# Fitting a minibinder to a LicD family protein

The surface in question lies where a helix runs alongside several beta strands in a LicD family protein from Spirochaetota. It mixes oily side chains with polar and charged ones, and the candidate for covering it is a helical minibinder of 72 residues.

Target sequence: MARCKPIQNPRQLLENMVIIRDILVSNNIRCFLHFGTLLGAIREKNFIPHDDDADLGVFINDFDKVIDLLPVFLSHGFEFNSQRFGRLLQFIRNDEQVDIFFVTQTWGLFGKKWAIDERTTVPYKFLSDFEITNFLGYDFLIPKQPERLMRNLYGRTWQIPLKNIPSRTNLSWRIKKLLLHPDKIIFYIFRFINTQKRKLFKNGG

Starting binder: MEKLTKKEQEVLELAMKLPGDEGKKDAIKDYFYARRRGDEERVRDSMREILSGFPNSKDLAEFLAALKAADK

Backbone model:
């Protein structure tokens, strides 16, 4: 159940984030503000105007623990969905969505990096240390050098709200990254074909 | 390919009785095989496909509970 609608109830969204944070922390799972939510926390001291969800990051080594907790999230009224090509789980409660991105270690040309979604990487140092920030009255972890991280992700003009719709920029950037990395398209195509072959072989045989 | 254990086969049969995409059968098998080989990236990829194969969060939670019991 992927959603692309604006935040309707910021208090509800914040409540959802707090419940998720508390469940994760009480199970020794570190979570931190991510993407547009991190940007909003440091630039706006709020959610970004016209944003459509909240974003949290979790390290991939805690993936199995999060999966084990899905019944607990259900008991708090969450529904959840997974994007097949993404590294995220979507948690929806009372019509407001929180995404958890599972960040993974990868390698770039000049050393270790973090893959922070299926198409975006950052230098390893940006997720090595964390600090606490107060976001809308609640403590959340953020990367220790958040302004440098925002500059890396959104460019030198990250402090300027460009028409206050950064998701449009992200779409154009996603398309550009896809054209620059056609091997990832081929990988996903091969996975899809193999899945269909298994379906056809099983049904036909 | 390796055969499933009795517990693994029971989990697979439970999943196939629940509504959802038939492709979850192959994803569940891949999950068990990747688990035995210690192929962590394949385990995570298989789990993501399994999650996508269940349209209903309550059925998914039932399957995940059974899966956890079989992983012991």
């Amino acid at each position: 159940m992927a959603r692309c609608k604006p935040i309707q109830n910021p208090r509800q969204l914040l409540e959802n984030m707090v419940i998720i944070r508390d469940i994760l922390v009480s199970n020794n799972i570190r979570c931190f503000l991510h993407f547009g939510t991190l940007l909003g926390a440091i630039r706006e001291k709020n959610f970004i105007p016209h944003d459509d969800d909240a974003d949290l990051g979790v390290f991939i080594n805690d993936f199995d623990k999060v999966i084990d907790l899905l019944p607990v999230f259900l008991s708090h009224g969450f529904e959840f969905n997974s994007q097949r090509f993404g590294r995220l789980l979507q948690f929806i409660r009372n019509d407001e969505q929180v995404d958890i991105f599972f960040v993974t270690q990868t390698w770039g040309l000049f050393g270790k990096k973090w893959a922070i979604d299926e198409r975006t990487t950052v230098p390893y140092k940006f997720l090595s240390d964390f600090e606490i920030t107060n976001f809308l009255g609640y403590d959340f972890l953020i990367p220790k050098q958040p302004e440098r991280l925002m500059r890396n992700l959104y460019g030198r003009t990250w402090q300027i709200p460009l028409k206050n719709i950064p998701s449009r920029t992200n779409l154009s950037w996603r398309i550009k990254k896809l054209l620059l990395h056609p091997d990832k398209i081929i990988f996903y195509i091969f996975r899809f074909i193999n899945t269909q072959k298994r379906k056809l072989f099983k049904n036909g045989g | 390919m390796e055969k499933l254990t009795k517990k693994e086969q029971e989990v697979l049969e439970l999943a196939m009785k629940l509504p959802g995409d038939e492709g979850k059968k192959d994803a569940i098998k891949d999950y068990f095989y990747a688990r035995r080989r210690g192929d962590e990236e394949r385990v995570r990829d298989s789990m993501r496909e399994i999650l996508s194969g269940f349209p209903n969060s309550k059925d998914l939670a039932e399957f995940l509970a059974a899966l956890k019991a079989a992983d012991k």

Each variant makes one swap in the binder and is compared with the baseline, the best design so far. All structures and binding outcomes here are predicted rather than measured.

1. Problem: The starting binder has no reliable pose, so its Leu51, in helix 3, has no known partners. What does a larger ring, L51F, do? Solution: Computed binding goes down, and leucine stays. This variant also lacks a settled pose, leaving no contacts to explain the drop.

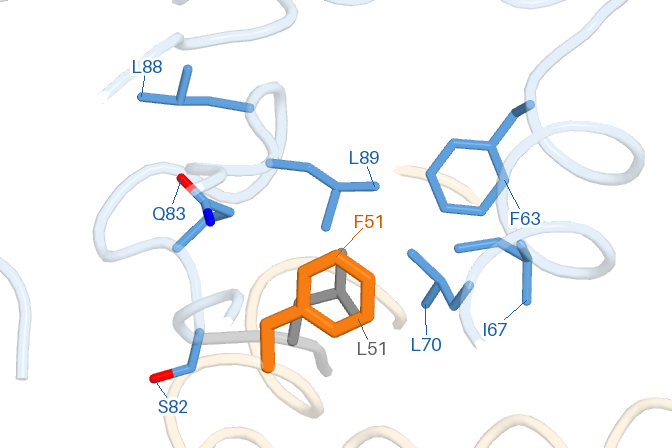
L51F with the old side chain in gray, the new in orange and target residues in blue, including Phe63, Ile67 and Leu70. These views use one predicted model apiece and draw its polar contacts as dashes; the description keeps to bonds found in a majority of the models.

2. Problem: Binder Arg44, also in helix 3, likewise has no assignable contacts. What follows from reversing its charge with R44E? Solution: The swap is expected to reduce affinity and is dropped. The binder's placement remains uncertain, and so does the cause.

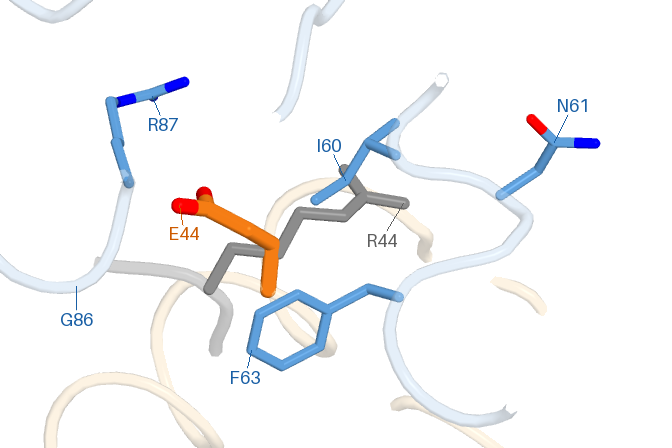
R44E with target Ile60, Phe63 and Arg87.

3. Problem: Binder Leu60 sits in helix 4, with no defined partners either. How does L60F fare? Solution: Computed binding rises sharply, making this the baseline. The binder now takes a clear pose, with Phe60 against target Leu70 and Phe80. The broader ring probably fills hydrophobic space between the target's helix and strand that leucine cannot.

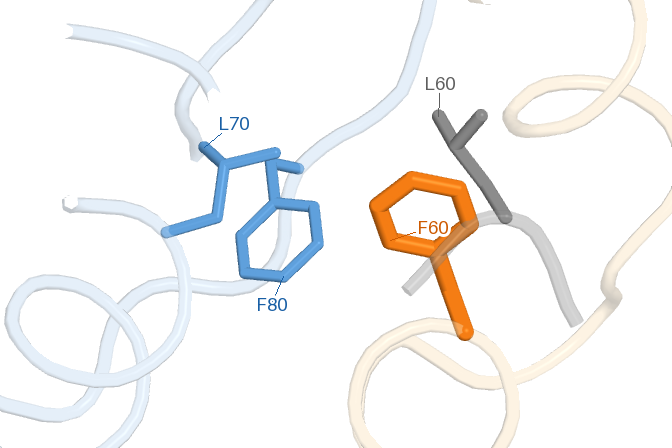
L60F with target Leu70 and Phe80.

4. Problem: In this pose, binder Leu51 rests on target Phe80, Asn81 and Ser82. What if L51V shortens it? Solution: Predicted binding falls steeply, so the baseline holds. The defined pose is gone, perhaps because valine is too short to reach the strand.

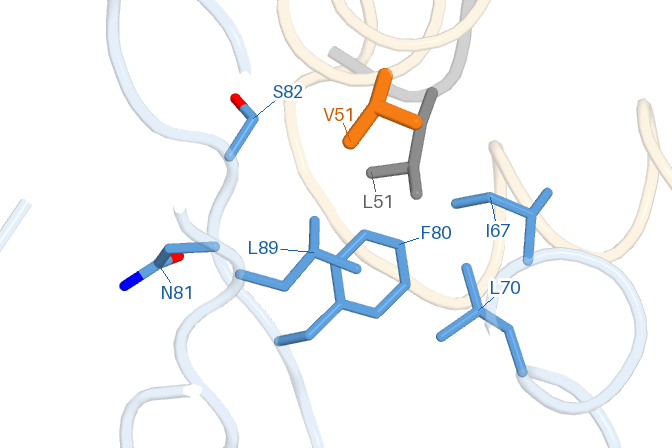
L51V with target Phe80, Asn81 and Ser82.

5. Problem: Binder Leu64, in helix 4, lies against target Ile67 and Pro71. Does the isomer swap L64I matter? Solution: It is expected to reduce affinity greatly, and leucine remains. No dependable pose survives. Isoleucine branches closer to the backbone, which may suit both the binder's helix and this contact less well.

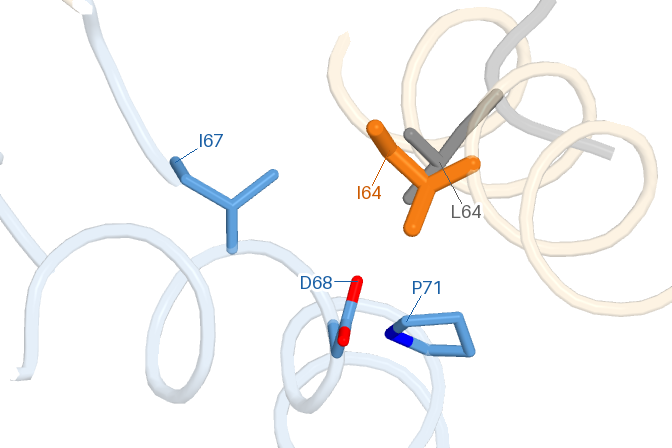
L64I with target Ile67, Asp68 and Pro71.

6. Problem: Binder Ser57, in helix 4, nestles against target Glu79 and Phe80. Its side chain and backbone hydrogen-bond to Glu79, and its hydroxyl also bonds to the Phe80 backbone. What happens with S57N? Solution: Computed binding drops a long way, and the swap is discarded. The binder can no longer be placed reliably. Asparagine is polar too, but its longer amide probably cannot reproduce serine's close bonding geometry.

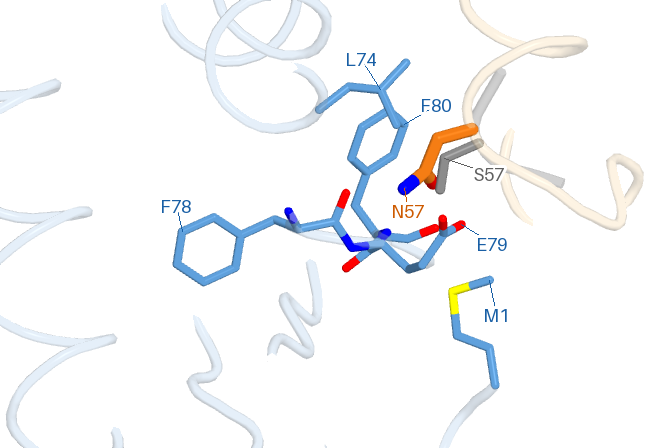
S57N in an overlay of the two designs, with target Glu79 and Phe80.

7. Problem: Binder Leu51 still meets target Phe80, Asn81 and Ser82. What does L51I bring? Solution: Computed binding goes up, and Ile51 joins Phe60 in the baseline. It touches target Asn81 and Ser82 but no longer Phe80, so the contacts alone do not explain the gain. Since the similarly branched valine fares badly, length and shape may matter together.

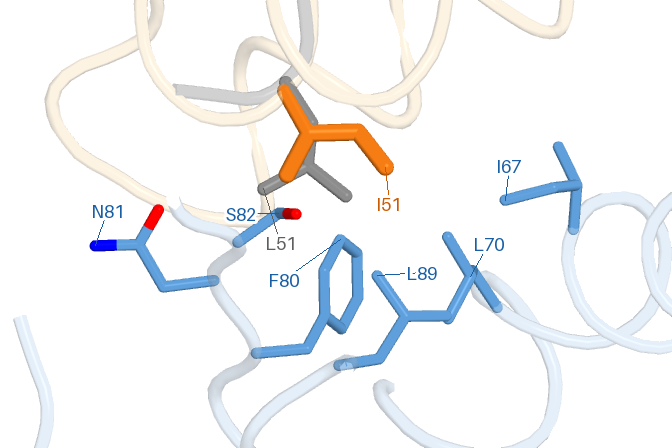
L51I in an overlay, with target Phe80, Asn81 and Ser82.

8. Problem: Binder Arg48, in helix 3, leans on target Phe63 and Ser82, close to the positive charge of target Arg87. What is the effect of R48F? Solution: The swap is expected to enhance affinity and is carried forward. In a shifted pose, Phe48 contacts target Phe63, Ser82, Arg84, Arg87, Leu88, Leu89 and Phe102. The backbones of binder Phe48 and Ser52 also gain hydrogen bonds to target Ser82. Relief of charge repulsion and burial of the ring probably both contribute.

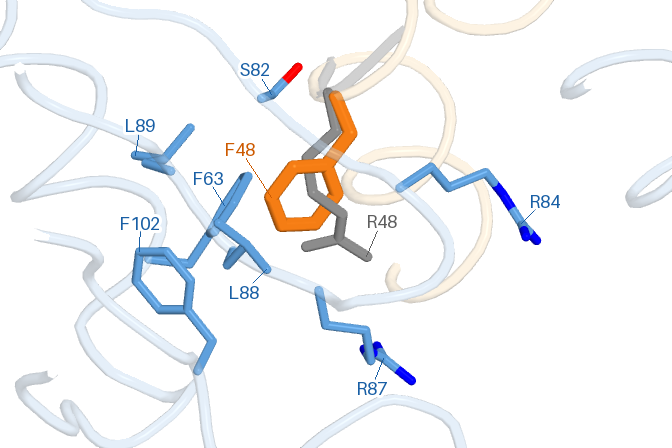
R48F in an overlay, with target Phe63, Arg87, Leu89 and Phe102.

9. Problem: Binder Ala61, in helix 4, only grazes target Pro71 and Leu74. What does the extra bulk of A61V do? Solution: Predicted binding holds about level, and alanine stays. The pose adjusts and valine settles against target Pro71, Leu74 and Phe80, yet the added contact brings no evident benefit.

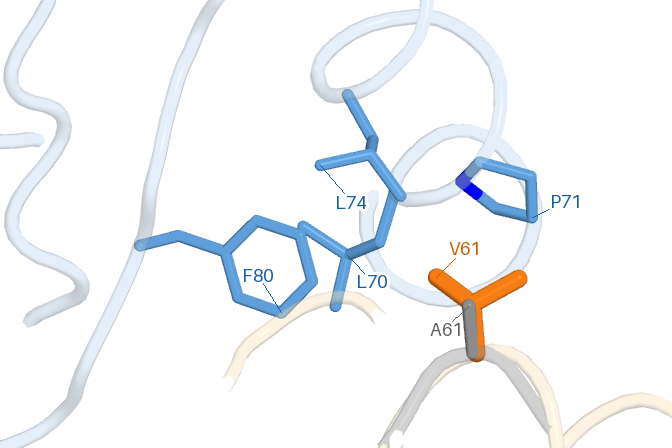
A61V in an overlay, with target Pro71, Leu74 and Phe80.

10. Problem: Binder Asp71, at the end of helix 4, has no lasting contact with the target. Does removing its charge with D71Q register? Solution: Computed binding is essentially unchanged, as is the baseline. The pose moves, but glutamine finds no steady partner either.

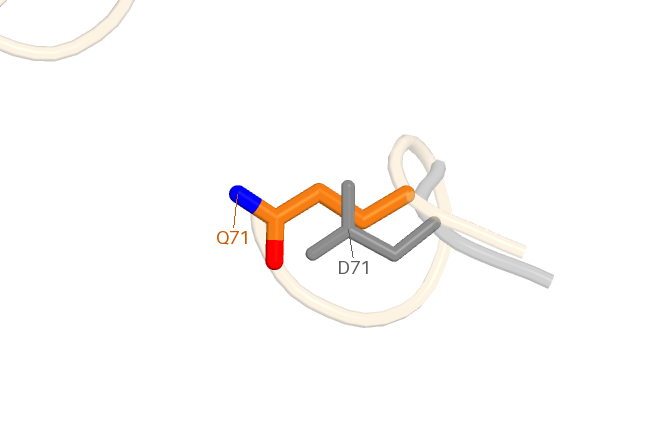
D71Q, with no target residue near enough to draw.

11. Problem: Binder Glu22, in helix 2, makes no consistent target contact. How about an aromatic ring, E22Y? Solution: Little change in affinity is expected, and the swap is set aside. Despite a shift in pose, tyrosine does not engage the target, which may be why.

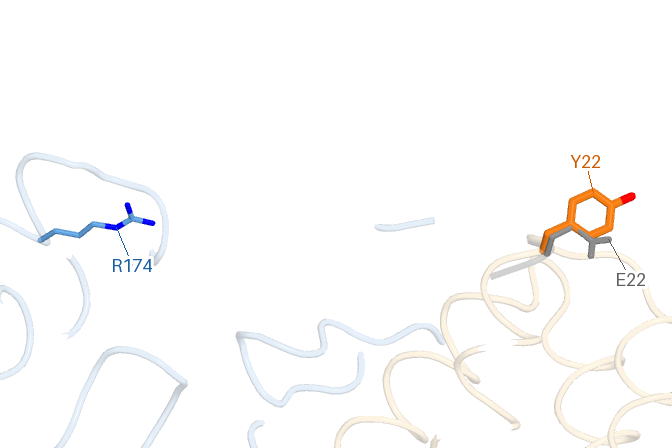
E22Y with target Arg174.

12. Problem: Binder Ser52, in helix 3, hydrogen-bonds through its backbone to target Ser82. What happens when S52A removes its hydroxyl? Solution: Computed binding stays about the same, and serine is retained. Alanine makes the same backbone bond, so the hydroxyl appears dispensable.

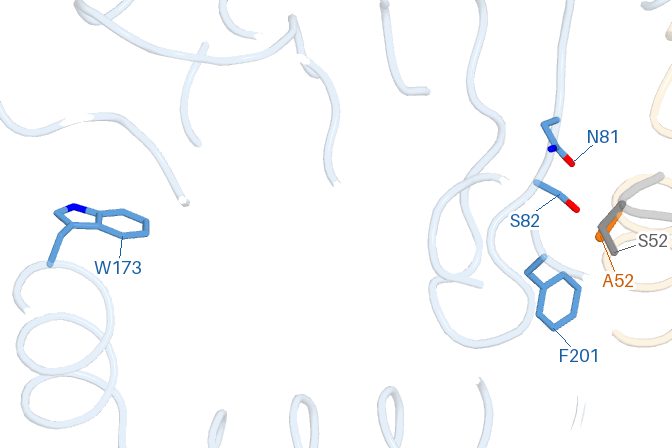
S52A with target Asn81 and Ser82.

13. Problem: Binder Arg44 now lies against target Ile60 and Phe63. How does the hydrophobic swap R44I compare? Solution: It is roughly a tie in predicted binding, so arginine stays. Isoleucine touches the same residues in a shifted pose, suggesting that this contact relies on the carbon chain more than the positive charge.

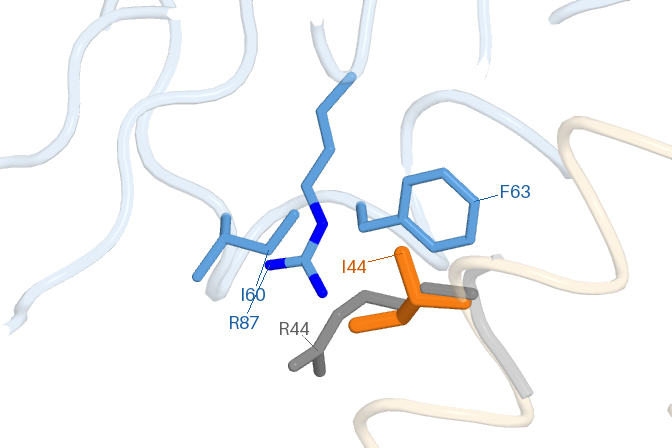
R44I with target Ile60, Phe63 and Arg87.

14. Problem: Binder Asp21 sits in a loop, without a steady target partner. What comes of D21L? Solution: Computed binding goes down sharply, and the swap is rejected. Leucine has no stable target contact either, but the pose changes. Binder Ile51 trades target Asn81 for Leu70, binder Ala61 presses on target Pro71, and the backbone of binder Gly53 bonds to target Asn81. Meanwhile, binder Ser57 loses its hydrogen bond and packing with target Glu79. Aspartate may support a loop shape that positions the binding helices.

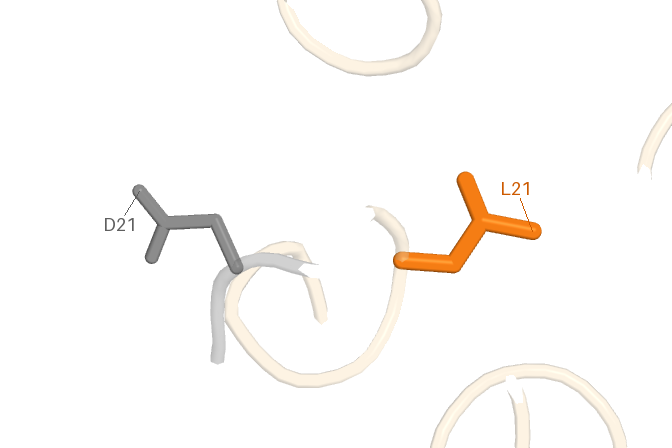
D21L in an overlay, with no target residue within drawing range.

15. Problem: Binder Phe48 occupies the site around target Phe63, Arg87 and Leu89. What does a smaller, more polar ring, F48H, do there? Solution: Expected affinity hardly moves, and phenylalanine is kept. The pose shifts, and histidine retains most partners but loses target Arg84 and Phe102. Its side chain bonds to target Ser82, while the backbone bonds from binder positions 48 and 52 disappear. A largely uncharged ring of either kind seems to serve.

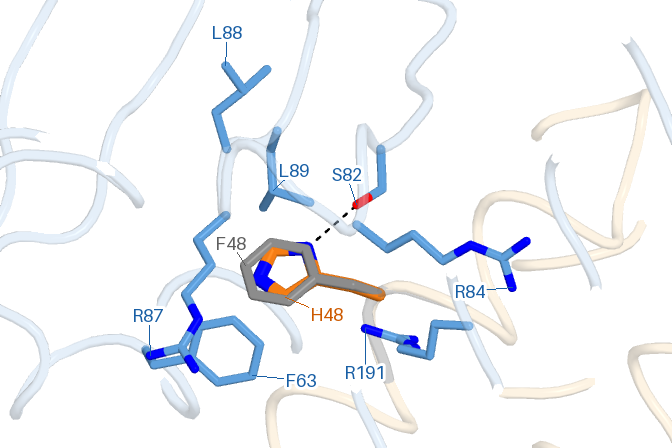
F48H in an overlay, with target Phe63, Ser82, Arg87 and Leu89.

16. Problem: Binder Ser57 still bonds to target Glu79 and the backbone of Phe80. How does S57Y, which carries its hydroxyl on a ring, perform? Solution: A large loss of affinity is predicted, so serine stays. Tyrosine touches target Leu70, Leu74 and Phe80 and bonds to the Leu70 backbone, giving up serine's bonds. As the pose moves, binder Met47 leaves target Ile67, binder Ile51 leaves target Asn81, and binder Phe48 loses its backbone bond to target Ser82. The bulky ring probably levers helix 3 out of place.

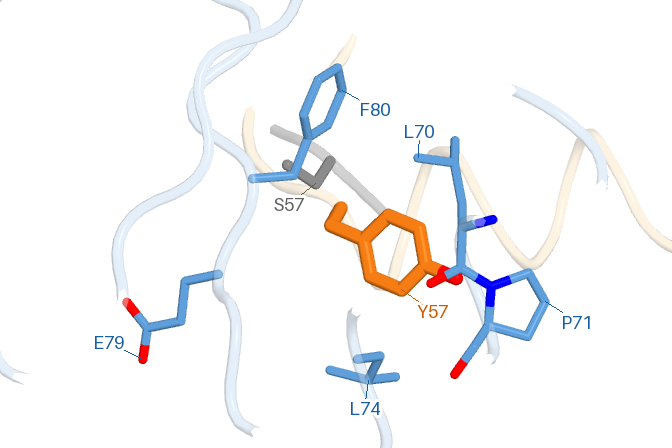
S57Y with target Leu70, Leu74, Glu79 and Phe80.

17. Problem: Binder Asp30, in helix 2, has no persistent target contact. What does trimming it with D30A do? Solution: Computed binding is about even, and the baseline stands. The pose shifts, with alanine likewise making no steady contact.

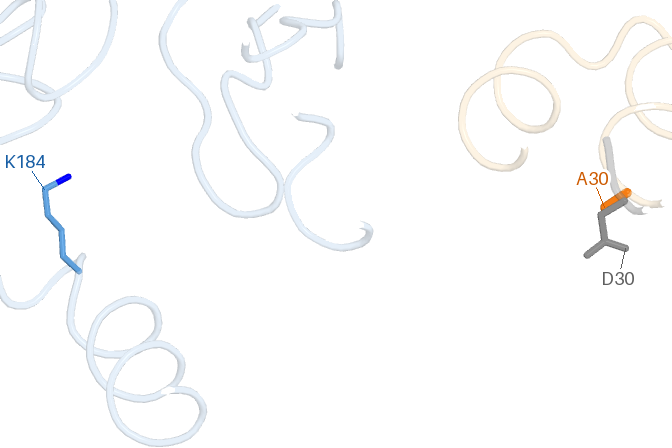
D30A with target Lys184.

18. Problem: What if the same unengaged binder Asp30 takes a large hydrophobic side chain, D30F? Solution: No real change in affinity is expected, and aspartate remains. The pose moves but the ring gains no regular partner, suggesting that this position lies outside the interface.

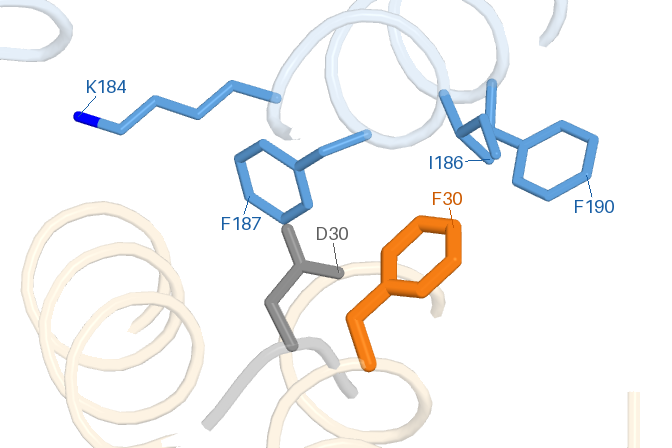
D30F with target Lys184, Ile186, Phe187 and Phe190.

The best design combines R48F, L51I and L60F. Its computed binding is far above that of the start, and its interface is predicted with confidence.

Final binder: MEKLTKKEQEVLELAMKLPGDEGKKDAIKDYFYARRRGDEERVRDSMFEIISGFPNSKDFAEFLAALKAADK

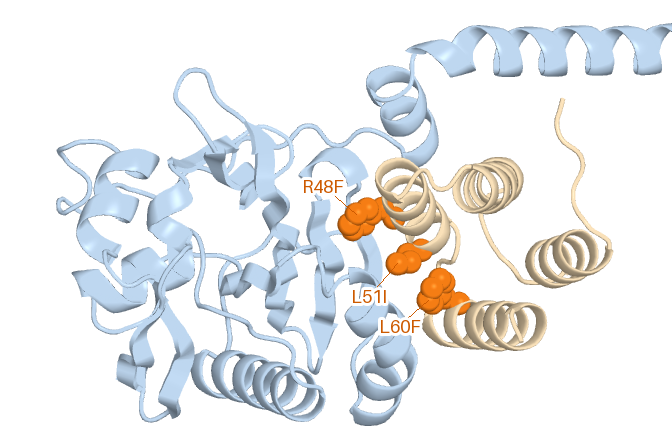
The final complex, with the target in pale blue, the binder in pale orange and the side chains changed by R48F, L51I and L60F as orange spheres.

The predictions favor a binder that meets this target with helices 3 and 4. Phenylalanine at binder position 60, against target Leu70 and Phe80, establishes the pose. Position 48 prefers a ring, phenylalanine or histidine, to a positive charge beside target Arg87. Position 57 does best with a small serine that bonds to target Glu79 and the Phe80 backbone. Aliphatic shape matters too: isoleucine is favored at 51, against target Asn81 and Ser82, but leucine at 64, against target Ile67 and Pro71.

Around that core, arginine or isoleucine at binder position 44 covers target Ile60 and Phe63, and the backbone at 52 bonds to target Ser82. Binder Met47 rests on target Phe63 and Ile67, and binder Lys68 forms a salt bridge with target Asp68, though no swap tests either.

The predictions argue against enlarging binder Ser57, shortening position 51 to valine, putting isoleucine at 64, or replacing the loop's Asp21 with leucine, even though that residue has no steady contact with the target. They show no clear gain from extra bulk at 61 or from the swaps at 22, 30 and 71.